Interviewer: The target is a TetR family transcriptional regulator from Thermomonosporaceae: MQHYFPTKDEMLLHAFAHVSSSIRSRIDERIRAGAEHRRPISRVLAEALAQFLPLDAERRAEYRVSRAFAGRALDSPALAEIDAATARARLDELAQAVRNGKECGEVAEEVDPRPAAVRLASVTEGLALQVYRAPGELDETALAIIEAELAVVFTGECRQYAPRAARAGR

The starting minibinder is: MKILFDDVDKENGVLQLAIEVKSEEAEEKIKKIRELARKYNVVIIQLIREKFPDKDTSMIKLVANSDDVENLRKKLLEVLS

A model of the two together, with the target as the first chain:
Amino acid sequence: MQHYFPTKDEMLLHAFAHVSSSIRSRIDERIRAGAEHRRPISRVLAEALAQFLPLDAERRAEYRVSRAFAGRALDSPALAEIDAATARARLDELAQAVRNGKECGEVAEEVDPRPAAVRLASVTEGLALQVYRAPGELDETALAIIEAELAVVFTGECRQYAPRAARAGR
Amino acid sequence: MKILFDDVDKENGVLQLAIEVKSEEAEEKIKKIRELARKYNVVIIQLIREKFPDKDTSMIKLVANSDDVENLRKKLLEVLS
């Protein structure tokens, strides 16, 4: 017992944490840029969800790590807890974004943010697998589907970004 | 309440604010943030809560656009303190 090597689970957790941080950083930049350029929330969400699609070699490597972690979590209670907490936080964030859309007018008041978030996340996860299986073949199709699914939820316009004269007339 | 991050972009009207609050107060603070945003016609782009695993506190992170972002920041800090 003279040397300690990280276990495969410890190495995988470290890789997952790194991937999660990288995805988080790219999403945060799009959120900041969207706020700066006054982009509709639907546009910011389209760009954020796209960060989970394996559209290039580096994103494919991220996807492999995420899938390996999810697979290992099926057999490891400690990793399952981390995986579930990560997924829960992402769903909560997406639901809050839909709620933000309701507050600004991009989303109708009757829309329930939680089911909408689950649908958007589920479609994105399925698209990520499809893109991964067929590198370079489904990229534009997957992006178009994400935009189409967002358009089902985001049917209005943000009142605060409308031209001031038009906004003041209502 | 503890300010973790605080950035104002006056030219583009962007506020990025992260605060640490007691977890039991987090939902109340979020409600106050949303009420103030409605009062001042603020666009909330991000408003999330994340519980710190080893503490009884949570992070609240806000990214918003406002026509008067310095006033928004001032009012938020007054209400959340």

Designer: All structures and binding effects here come from computation rather than measurement.

Interviewer: Take R34G+V43E. The binder's helical R34 hydrogen-bonds to target Q96 and N100, and its V43 rests on target C158, Q160 and Y161.

Designer: This is expected to be a much weaker binder, with no reliable pose. Glycine removes hydrogen bonds and may loosen the helix, while glutamate puts charge into a packed site. Either could be responsible.

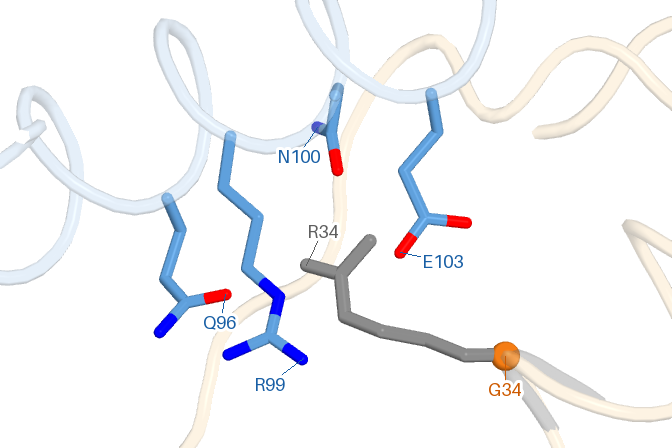
R34G overlaid on the earlier pose near target Q96 and N100, with the old side chain gray, the new orange and target residues blue. The close-ups each come from a single predicted structure, whose polar contacts are dashed; a bond that most other predictions lack is treated as absent in the text.

Interviewer: And R34K+N41H? The binder's loop residue N41 lies against target Q160.

Designer: The modelled interaction gets far weaker. K34 lies against target E103 without arginine's hydrogen bonds, and H41 only grazes Q160. Keeping the positive charge is apparently not enough.

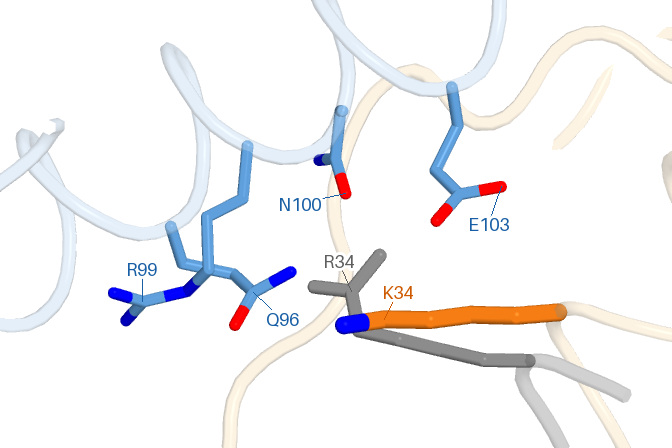
R34K with target Q96, N100 and E103.

Interviewer: What about I48T+V63S, on neighbouring binder strands? I48 touches target E93, and V63 touches target I31.

Designer: They are predicted to diminish binding sharply, and no dependable pose emerges. Both side chains become smaller and more polar, probably sacrificing hydrophobic packing.

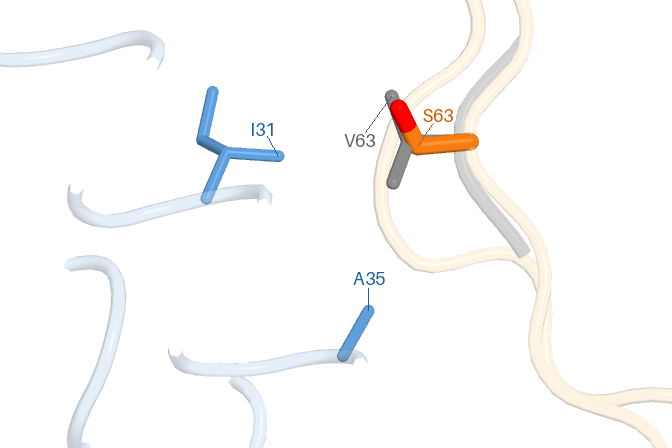
V63S overlaid on the earlier pose near target I31 and A35.

Interviewer: In N12K+I48Y, the binder's I48 changes along with its loop residue N12, which hydrogen-bonds to target E36.

Designer: The modelled interaction gets stronger, making this the best design so far. K12 rests on E36, and its backbone hydrogen-bonds to target R38. Y48 spans target R24 and E93. Lysine plausibly suits its acidic neighbour and tyrosine covers more surface, though their contributions can't be separated.

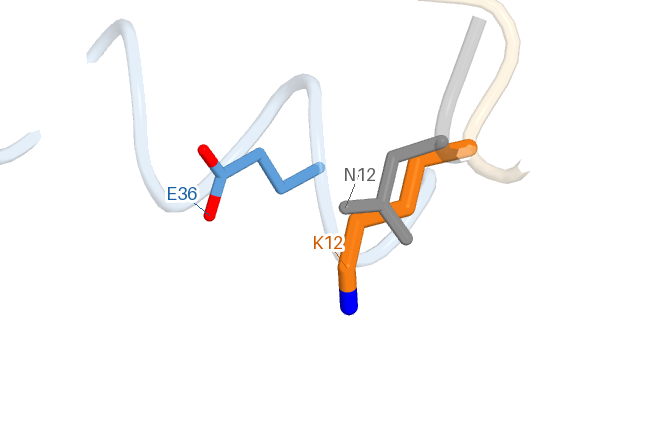
N12K beside target E36.

Interviewer: On that design, what does R34M+N65D do? Binder R34 now also pairs with target E103, and the strand residue N65 hydrogen-bonds to the backbone of target A35.

Designer: Expect a much weaker binder, which the model cannot place with confidence. Methionine can't replace arginine's polar contacts, and aspartate lacks the amide that likely donates the bond to A35.

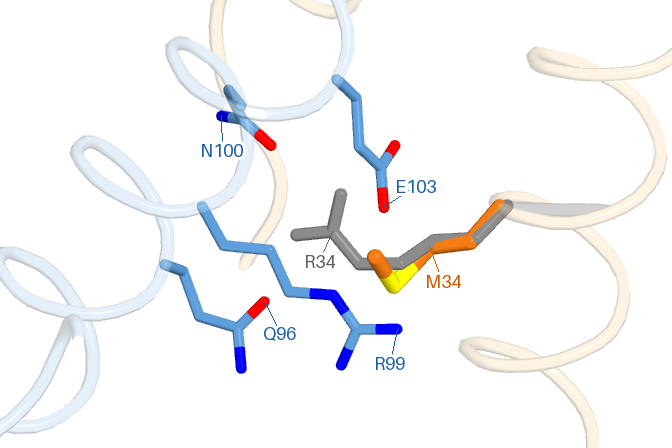
R34M overlaid on the earlier pose near target Q96, N100 and E103.

Interviewer: Consider N41F+V43M. Binder N41 now has no lasting contact, while V43 sits on target C158 and Q160.

Designer: Predicted binding is about unchanged, so neither is kept. F41 finds no steady partner, and the pose shifts, with M43 against target R38, R39, Q160 and Y161. Contacts seem to be exchanged without net gain.

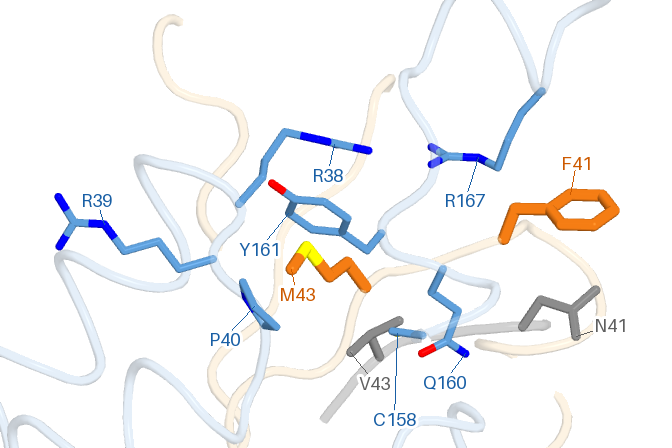
V43M and N41F with target R38, R39, Q160 and Y161.

Interviewer: How about G13E+Q16E, in the binder's second strand? G13 just brushes target R38, and Q16 leans on target R32.

Designer: The pair is predicted to boost binding and joins the best design so far. E13 forms a salt bridge with target R38, and E16 with R32, which binder D7 now also engages. Complementing these arginines with acids is the likely benefit.

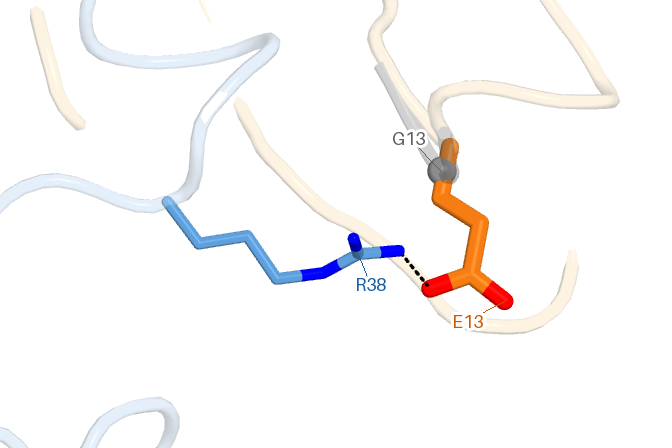
G13E beside target R38.

Interviewer: K31E+R49Q changes a helix and a strand position in the binder, neither in steady contact with the target.

Designer: The modelled interaction stays about level, and both are left behind. E31 gains a salt bridge to target R99, while Q49 makes no lasting contact. An exposed ion pair may be worth little when water competes for both partners.

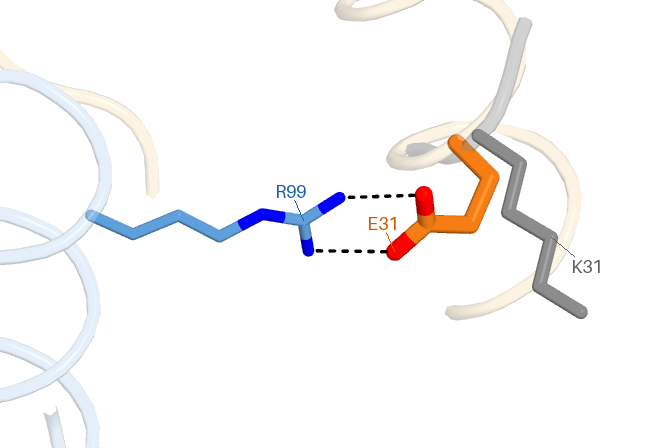
K31E beside target R99.

Interviewer: What of V42N+Q46Y? Binder V42 makes a backbone hydrogen bond to target R159. Q46, in the third strand, touches target I31 and hydrogen-bonds to D28 and E93.

Designer: That is expected to be a far weaker binder. N42 loses the backbone bond and only skims target Q160. Y46 keeps I31 and E93 but not D28, and binder R34 loses target Q96. The bulky ring may disturb the fit, though the loop mutation could matter as much.

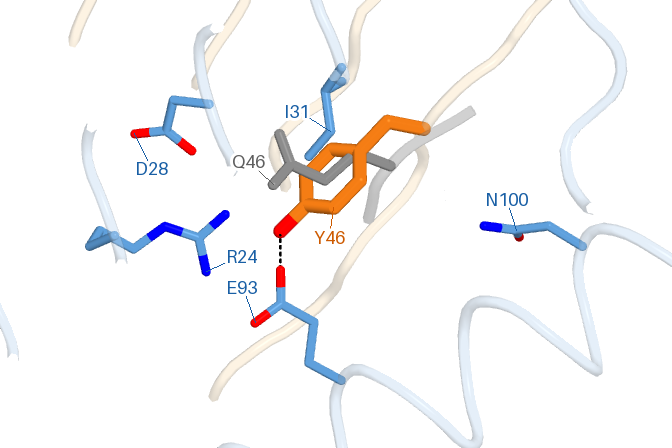
Q46Y among target D28, I31 and E93.

Interviewer: Suppose K31E comes with P53I, at a binder loop position with no steady target contact.

Designer: Predicted binding hardly moves, so the best design so far stands. E31 again pairs with target R99, and I53 finds no partner, reinforcing the impression that this bridge adds little.

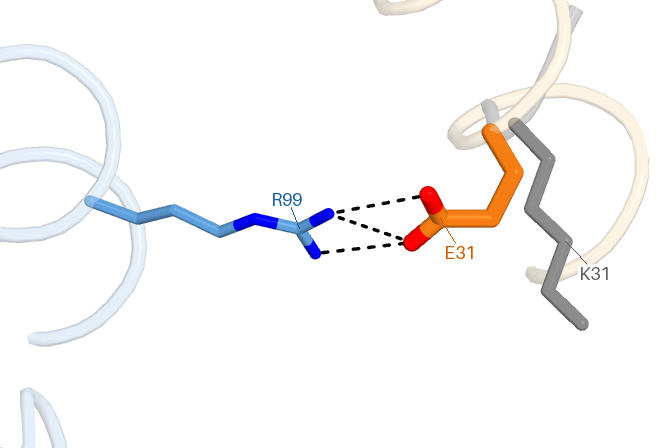
K31E with target R99.

Interviewer: And R34N+Q46G? Binder R34 bonds to target Q96 and N100, close to the positive R99, while Q46 bonds to target D28 and E93.

Designer: This is expected to be a stronger binder, and becomes the best design so far. N34 keeps the Q96 hydrogen bond without putting like charge beside R99. G46 scarcely touches the target, but salt bridges appear from binder D9 to target R32 and binder K12 to target E36. Less repulsion and less bulk may let the sheet settle better, though neither mutation is tested alone.

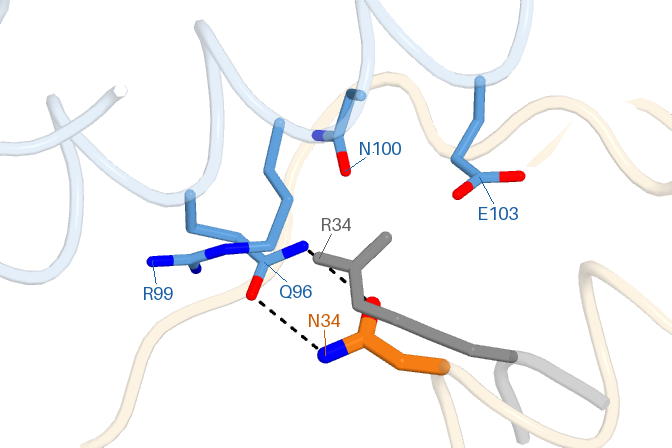
R34N near target Q96, R99 and N100.

Interviewer: From there, take K12F+E13D. Binder K12 and E13 form salt bridges with target E36 and R38, respectively.

Designer: The modelled interaction gets much weaker, leaving no trustworthy pose. Phenylalanine cannot pair with an acid, and aspartate may be too short to reach the arginine.

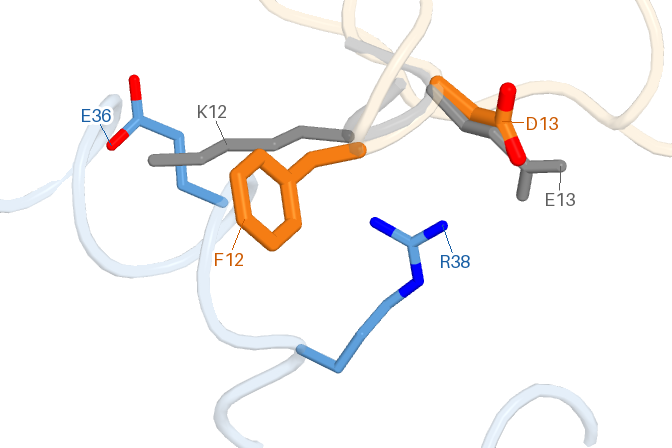
K12F and E13D overlaid on the earlier pose near target E36 and R38.

Interviewer: What happens with V14I+N65S? Binder V14 nestles against target R32, A35 and E36. N65 hydrogen-bonds to target Q160 and the A35 backbone.

Designer: They are predicted to diminish binding greatly, and the placement becomes uncertain. Isoleucine might crowd a snug site, or serine might fall short of asparagine's partners.

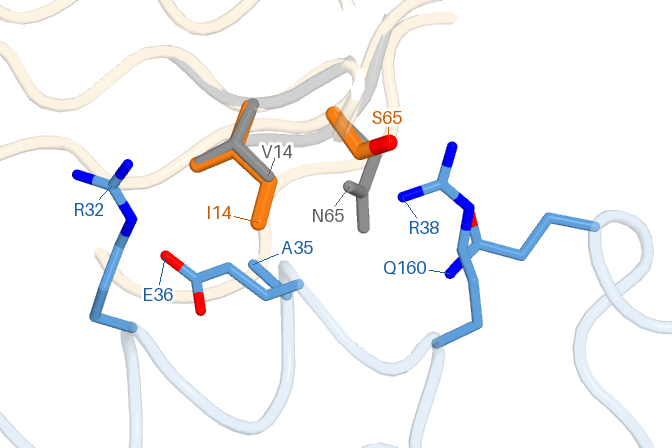
V14I and N65S overlaid on the earlier pose near target R32, A35, E36 and Q160.

Interviewer: In D9E+Y48T, binder D9 pairs with target R32, near the negative E36. Y48 covers target R24, D28 and E93, hydrogen-bonding to R24 and D28.

Designer: A much weaker binder is expected. E9 hardly reaches R32, and T48 retains only E93. Losing both the salt bridge and tyrosine's reach probably explains it.

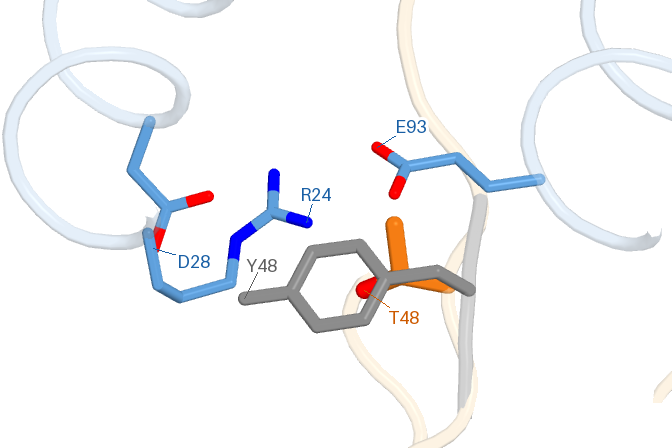
Y48T with target R24, D28 and E93.

Interviewer: And K12N+Y48L, replacing the binder's lysine at target E36 and that same tyrosine?

Designer: The modelled interaction gets weaker. N12 still touches E36 but loses the salt bridge and the backbone bond to target R38. L48 meets only target E93, suggesting that a hydrophobic side chain without the ring and hydroxyl does only part of the job.

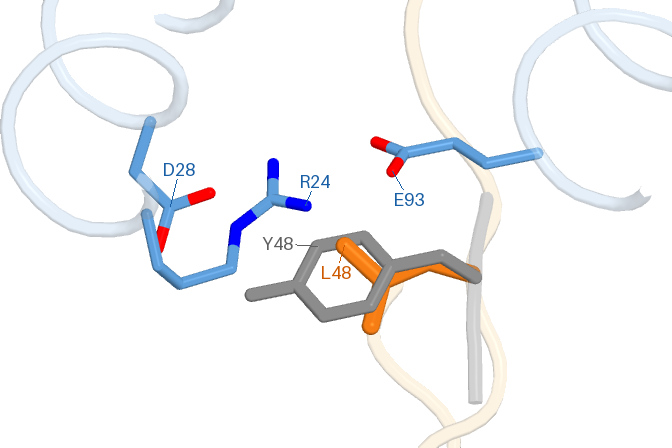
Y48L with target R24, D28 and E93.

Interviewer: Which design is best overall?

Designer: The one carrying N12K+G13E+Q16E+R34N+Q46G+I48Y. It is expected to be a far stronger binder than the start, with a confidently modelled interface: MKILFDDVDKEKEVLELAIEVKSEEAEEKIKKINELARKYNVVIIGLYREKFPDKDTSMIKLVANSDDVENLRKKLLEVLS

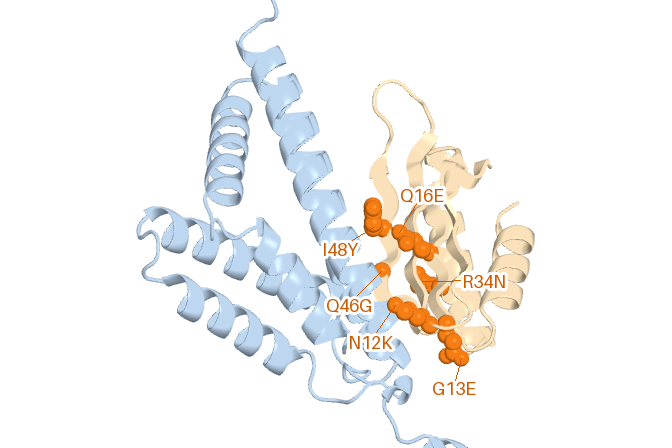
The final complex, with the target pale blue, the binder pale orange and side chains that differ from the start as orange spheres.

Interviewer: What does this target want from a binder?

Designer: The predictions favor a sheet with compact hydrophobic residues, V14, I45 and V63, over target I31 and A35, plus V43 against target C158 and Q160. Matched charges surround them: binder D7, D9 and E16 at target R32, binder E13 at target R38, binder K12 at target E36, binder K61 at target D28, and binder R38 at target E103.

They also favor tyrosine at binder position 48, reaching target R24 and D28, asparagine at 65 for the target A35 backbone, and asparagine at 34 for target Q96, together with glycine at 46.

Since mutations came in pairs, the cautions are tentative. The predictions argue against shrinking binder residues 48, 63 or 65, adding bulk at 14 or 46, putting an acid at 43, or changing the length of the acids at 9 and 13. An extra salt bridge to target R99 brings no evident predicted gain.